Q: The target is a DUF4806 domain-containing protein from the melanogaster group.

Target sequence: MEKRSERIRQRLRAAQLEENTKQAASNMALVNKVLLGGKAKNVPEDEAFPVSSDKDLVALELKISESEESKKRYIKAVTKLLKRNNLSKTIKSVMAEQLLCAYNISGRNGRKALKSFPQFFSVLIDCIGSLVGQQAAERALSHALGCVKNNANKKKKKTM

Starting binder sequence: SKAELMARGERAAEEFQALQIRAYLEEGPMTEEEFHIRHPEHVSGFMEELRELRKRIRAVEAEEAQ

A: All structures here are computed, and every effect on binding is inferred from those modelled complexes rather than measured.

Q: The first step changes the binder's Ala13 to Gly and Phe16 to Tyr in helix 1, and Glu32 to Asn in helix 2. What happens?

A: Together they are expected to enhance affinity greatly, and the variant becomes the parent sequence. Tyr16 stays against the target's Asn27, while Gly13 only grazes it. Asn32 gives up Glu32's hydrogen bond to the target's Ser26. The binder settles differently: its Gln17 gains a hydrogen bond to the target's Asn27, and its Glu33 trades a salt bridge with the target's Lys112 for contact with Asp54 and Lys55. Removing a methyl at position 13 may permit this fit, but no mutation is isolated.

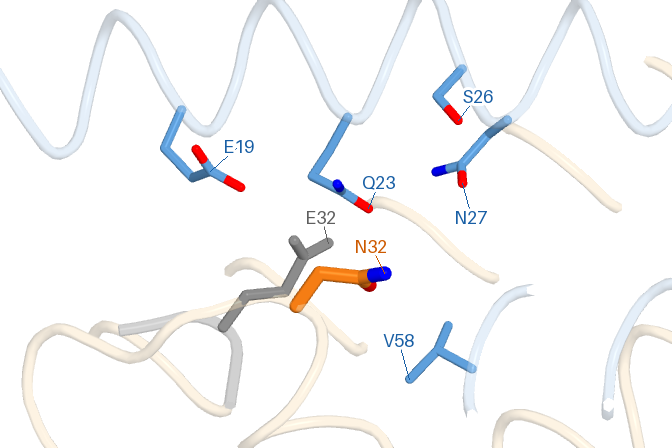
Glu32 to Asn near the target's Gln23, Ser26 and Val58, with the old side chain gray, the new one orange and target residues blue. Dashes in these pictures mark polar contacts in a single prediction; a bond that most other predictions lack is treated as absent in the text.

Q: What about Glu10 to Tyr in helix 1, with Glu33 to Lys in helix 2?

A: A large reduction in affinity is expected, and no reliable complex emerges. Glu10 only skims the target's Met28 and Val31, whereas Glu33 rests against its Asp54, Lys55 and Val58. Placing a positive charge beside the target's Lys55 may be the difficulty.

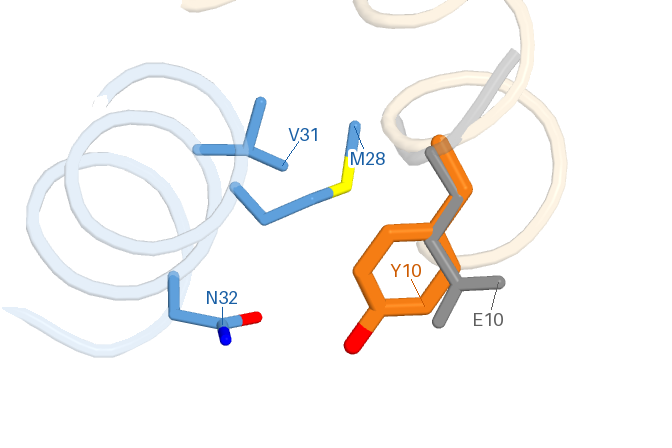
Glu10 to Tyr, overlaid on the parent's pose, near the target's Met28, Val31 and Asn32.

Q: And Met6 to Phe and Glu14 to Asp in helix 1, plus Ser44 to Ala in helix 3?

A: These are expected to reduce affinity sharply, leaving the binder's placement uncertain. In the parent sequence, Met6 lies against the target's Leu35 and Leu36, while the other two positions are peripheral. A rigid ring may fit those leucines less well than flexible methionine.

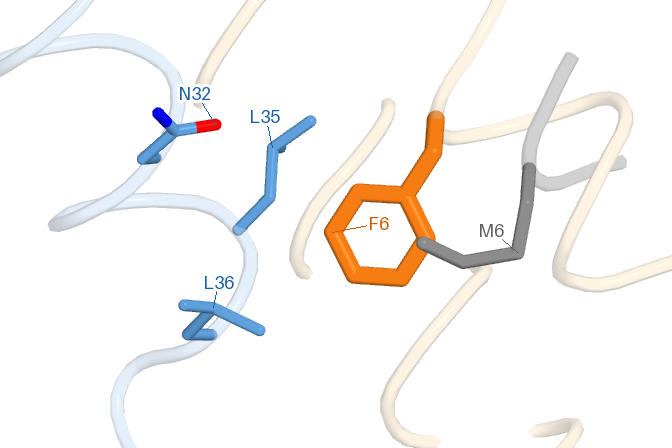
Met6 to Phe beside the target's Asn32, Leu35 and Leu36.

Q: Suppose Glu14 to Asp comes with Met47 to Tyr in helix 3?

A: Expected affinity is greatly reduced. Position 14 still just brushes the target's Met28. Met47 reaches the target's Leu30, Leu62 and Ser65, but tyrosine retains only Leu62. The binder's His36 gains a hydrogen bond, while its Gln17 and Arg51 each lose one. The ring probably fills methionine's space poorly.

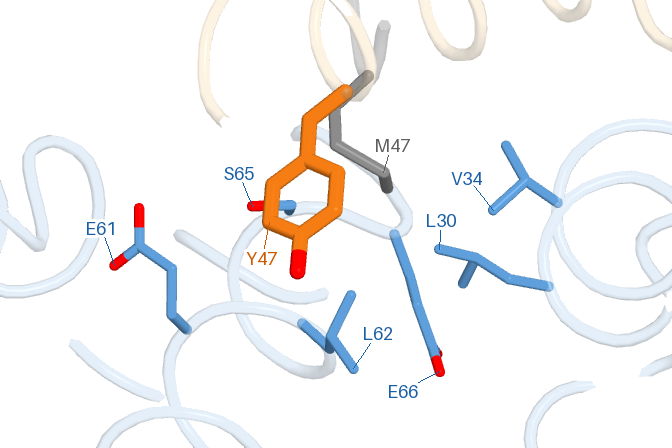
Met47 to Tyr among the target's Leu30, Leu62 and Ser65.

Q: How do Gly9 to Leu in helix 1 and Met47 to Val fare?

A: They are expected to reduce affinity severely, with no dependable binding arrangement. Gly9 sits near the target's Val31 and Leu35, where leucine could crowd the interface. Valine is also shorter than methionine and may not span the target's Leu30 and Leu62.

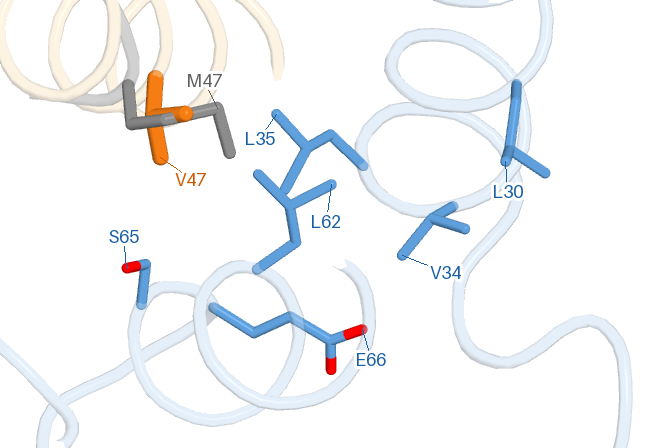
Met47 to Val near the target's Leu30, Leu62 and Ser65.

Q: What follows from Glu33 to Ile, with Val43 to Thr in helix 3?

A: The pair is expected to reduce affinity clearly. Ile33 keeps the contacts with the target's Asp54, Lys55 and Val58, and Thr43, like valine, only grazes its Leu62. The binder's Ile37 gains the target's Asp54 but loses Phe117. Losing a negative charge near the target's Lys55 might matter, though the contacts give no firm explanation.

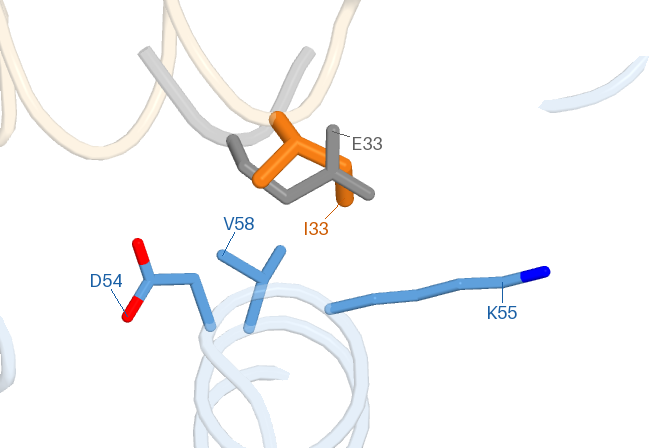
Glu33 to Ile against the target's Asp54, Lys55 and Val58.

Q: What if Leu50 to Phe and Ile57 to Phe are combined in helix 3?

A: Affinity is expected to be much reduced, and the complex cannot be modelled with confidence. Leu50 nestles against the target's Val31 and Val34, and Ile57 against its Leu35. Both replacements remain hydrophobic, so size or shape is the likelier problem.

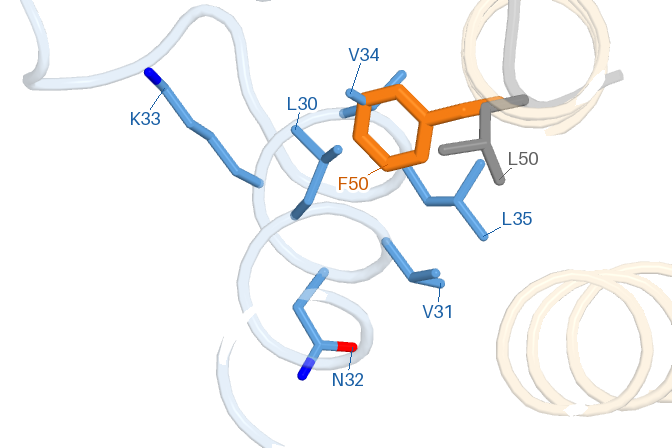
Leu50 to Phe, overlaid on the parent's pose, near the target's Leu30, Val31 and Val34.

Q: Take Lys2 to Asp in helix 1, with Glu33 to Tyr.

A: That is expected to reduce affinity greatly, and no convincing complex forms. Lys2 has only marginal contact with the target's Leu36. Position 33 is more engaged, and tyrosine both removes its charge and adds bulk beside the target's Lys55 and Val58, which may disrupt the fit.

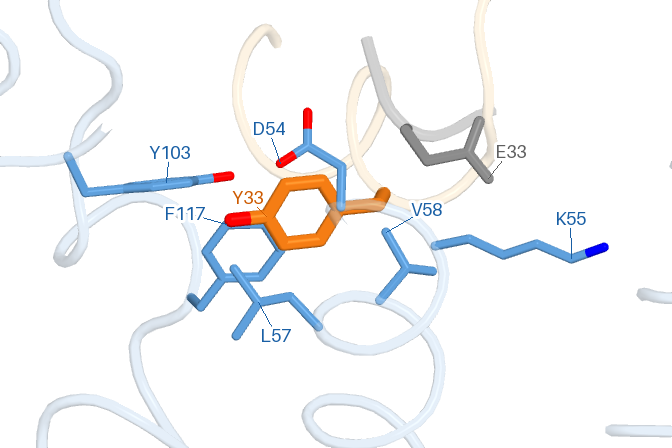
Glu33 to Tyr, overlaid on the parent's pose, near the target's Asp54, Lys55 and Val58.

Q: How about Tyr16 to Asp with Leu50 to Arg?

A: The expectation is a steep reduction in affinity, without a trustworthy pose. Aspartate removes the ring lying against the target's Asn27, and arginine brings charge to its Val31 and Val34. Burying a charge among nonpolar side chains is generally costly, although either mutation could be responsible.

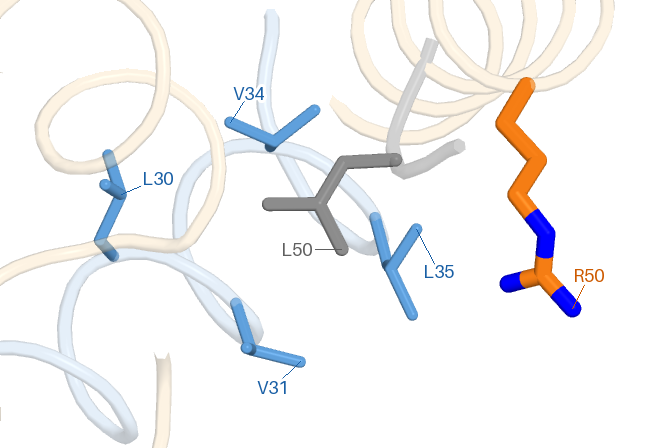
Leu50 to Arg, overlaid on the parent's pose, near the target's Val31, Val34 and Leu35.

Q: What do Met47 to Ile and Arg54 to Asp do in helix 3?

A: They are expected to reduce affinity drastically, and the binding mode is unresolved. Arg54 donates hydrogen bonds to the backbone of the target's Val34 and Gly37, which short, negative aspartate cannot replace. Branched isoleucine may also lack Met47's reach.

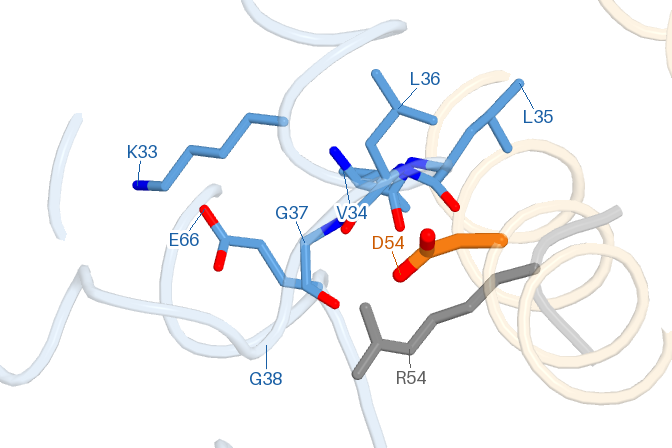
Arg54 to Asp, overlaid on the parent's pose, near the target's Val34, Gly37 and Glu66.

Q: And Leu5 to Met in helix 1, Met30 to Lys in the following loop, and Arg51 to Tyr in helix 3?

A: This set is expected to reduce affinity substantially. Met5 and Lys30 only skim the target. Arg51 hydrogen-bonds to the backbone of the target's Ser65 and lies against Glu66; Tyr51 instead bonds to its Glu61 and touches a wider patch. However, the binder moves, its Gln17 loses the bond to the target's Asn27, and its Glu33 faces the like charge of the target's Asp54. Those changes plausibly outweigh the added contact.

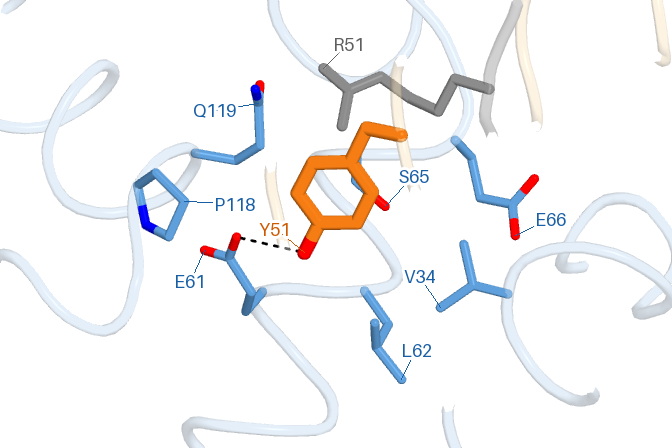
Arg51 to Tyr among the target's Glu61, Leu62, Ser65 and Glu66.

Q: What comes of Glu10 to Phe with Asn32 to His?

A: Affinity is expected to stay about the same, so the parent sequence is kept. Phe10 leans more firmly on the target's Met28, and His32 hydrogen-bonds to its Gln23, without net benefit. Tolerance of a ring at position 10 suggests that Lys33 was the greater problem in the earlier pairing with Tyr10.

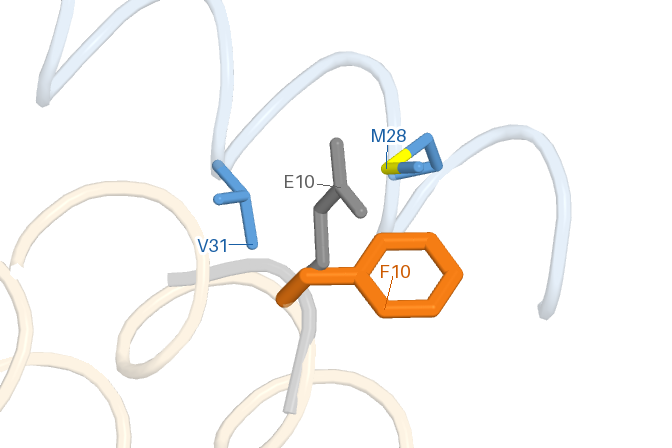
Glu10 to Phe beside the target's Met28 and Val31.

Q: And Lys2 to Arg with Leu50 to Val?

A: They are expected to reduce affinity heavily, and the binder finds no reliable position. The first mutation conserves charge at the interface's edge. The second shortens a side chain meeting the target's Val31 and Val34, possibly leaving a gap. With larger and charged replacements also faring poorly, leucine seems well matched here.

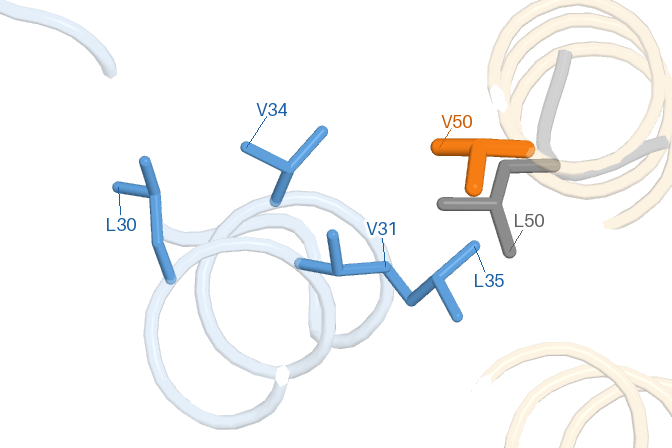
Leu50 to Val near the target's Leu30, Val31 and Val34.

Q: Consider Gln17 to Asn in helix 1, Pro29 to Arg in the loop, and Leu53 to Trp in helix 3.

A: A major reduction in affinity is expected, with the complex left uncertain. Gln17 hydrogen-bonds to the target's Asn20 backbone and Asn27, and shorter asparagine may not bridge them. Tryptophan could also crowd the target's Leu35, and replacing proline could loosen the loop.

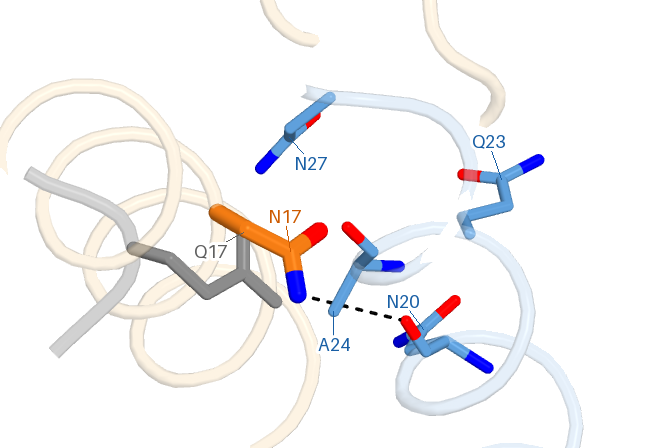
Gln17 to Asn near the target's Asn20, Ala24 and Asn27.

Q: What about Glu33 to Trp and His36 to Gln, both in helix 2?

A: These are expected to reduce affinity strongly, yielding no credible pose. His36 lies against the target's Val58, Glu61, Leu62 and Phe117, where glutamine would lack its flat ring. Tryptophan, like every replacement at position 33 so far, removes the negative charge near the target's Lys55.

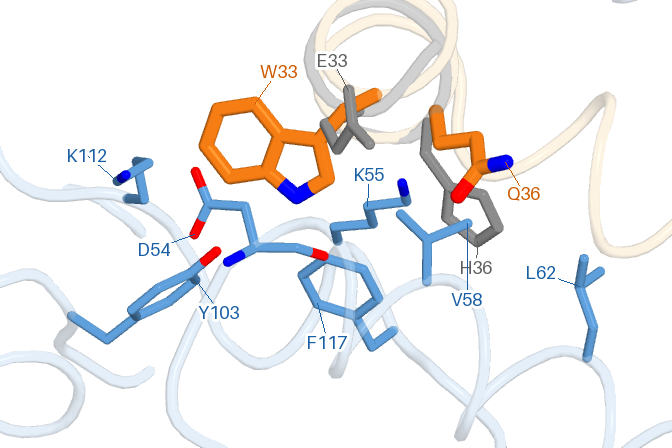
Glu33 to Trp and His36 to Gln, overlaid on the parent's pose, near the target's Lys55, Val58, Leu62 and Phe117.

Q: How does Pro29 to Lys fare with Arg58 to Asn in helix 3?

A: The combination is expected to reduce affinity greatly. Lys29 only brushes the target's Ala15 and Gln16, adding little to proline's faint contact. Asn58 loses arginine's hydrogen bond to the target's Gly37 backbone. That loss may contribute, as may a more flexible loop.

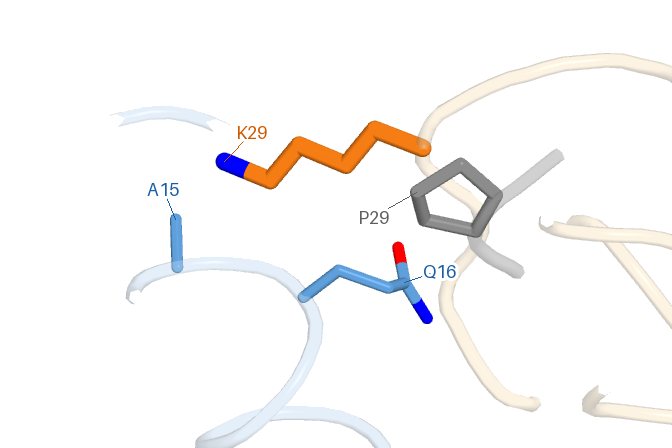
Pro29 to Lys near the target's Ala15 and Gln16.

Q: And Met6 to Ala, Glu10 to Pro and Arg51 to Asn?

A: Expected affinity is severely reduced, and no binding arrangement is dependable. Alanine trims away the side chain covering the target's Leu35 and Leu36, proline may kink the binder's helix 1, and asparagine may fall short of the target's Ser65 backbone. Their effects cannot be separated.

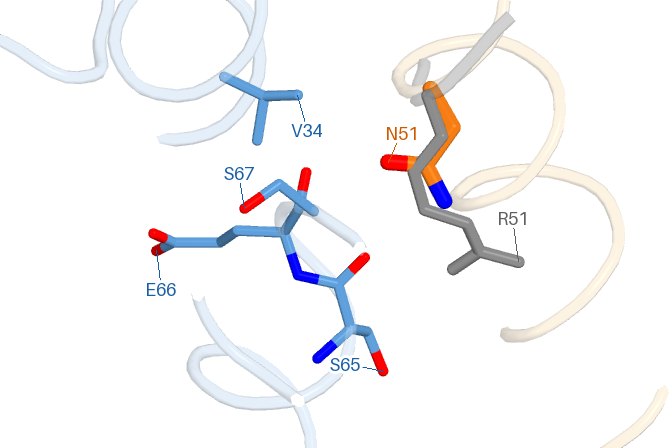
Arg51 to Asn, overlaid on the parent's pose, near the target's Ser65, Glu66 and Ser67.

Q: What happens with Gly13 to Ala and Arg58 to Lys?

A: They are expected to reduce affinity by a wide margin. Ala13 presses against the target's Asn27 again, and the binder's Leu53 gains contact with the target's Leu35. Lys58 keeps the charge but loses the bond to the target's Gly37. Glycine may allow a closer approach, or arginine's guanidinium may matter; this pair cannot distinguish them.

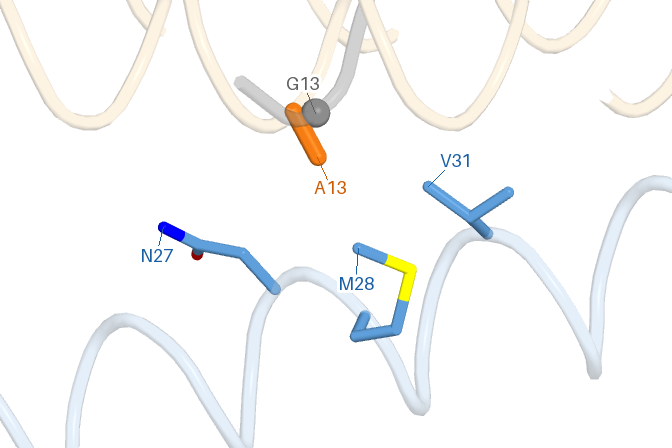
Gly13 to Ala beside the target's Asn27, Met28 and Val31.

Q: And Tyr24 to Gln in helix 1, with Ile57 to Met?

A: The pair is expected to enhance affinity clearly and is carried forward. Tyr24 only grazes the target, whereas Gln24 rests against its Gln16 and hydrogen-bonds to Asn20. Met57 preserves contact with the target's Leu35. The binder's Met30 backbone also bonds to the target's Gln16, and its Leu50 and Leu53 gain the target's Leu30 and Leu35, respectively. A flexible amide plausibly suits this polar patch, though neither mutation is isolated.

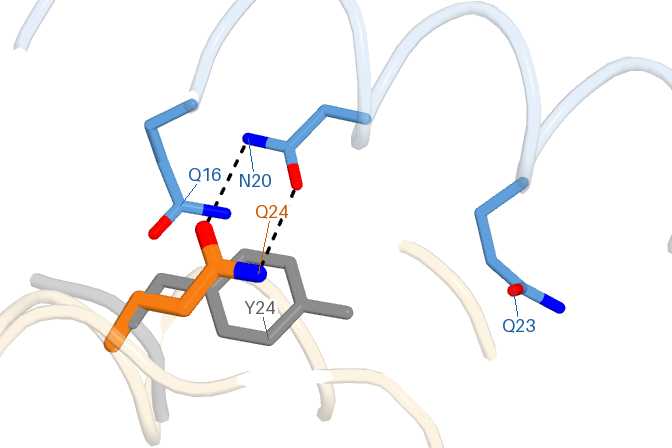
Tyr24 to Gln among the target's Gln16, Asn20 and Gln23.

Q: Which design ranks best overall?

A: That last variant, carrying Ala13 to Gly, Phe16 to Tyr, Tyr24 to Gln, Glu32 to Asn and Ile57 to Met. Its interface is confidently modelled, and these mutations are expected to enhance affinity greatly over the start.

Final binder sequence: SKAELMARGERAGEEYQALQIRAQLEEGPMTNEEFHIRHPEHVSGFMEELRELRKRMRAVEAEEAQ

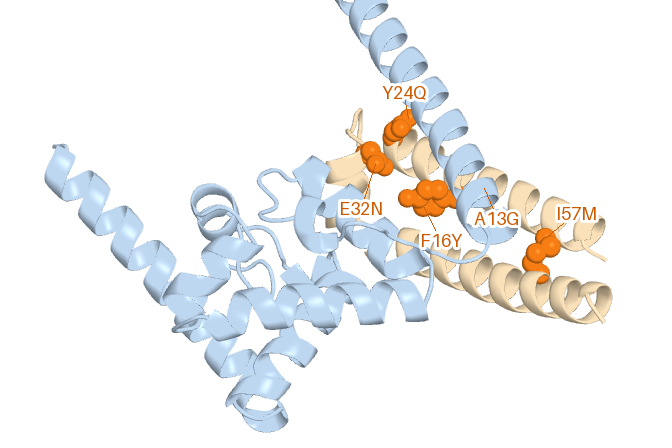
The final complex, with the target pale blue, the binder pale orange and side chains differing from the start as orange spheres.

Q: What does this target want from a binder?

A: The predictions favor aliphatic side chains at binder positions 6, 47, 50, 53 and 57, covering the target's Leu30, Val31, Val34, Leu35, Leu36 and Leu62. Methionine at 47 and leucine at 50 appear especially well fitted.

For the target's polar stretch from Gln16 to Asn27, they favor the binder's amides Gln17, Gln20, Gln24 and Asn32, alongside Tyr16 and small Gly13. The binder's Glu33 and His36 meet the target around Lys55 and Val58, while its Arg51 and Arg54 bond to the target's backbone. The binder's Arg58 also seems worth keeping, although its bond is not evident in the final model.

They disfavor rings, shorter side chains or charge at the central hydrophobic positions, replacing the binder's Glu33, and shortening its hydrogen-bond donors. Since the mutations come in groups, these preferences remain inferences.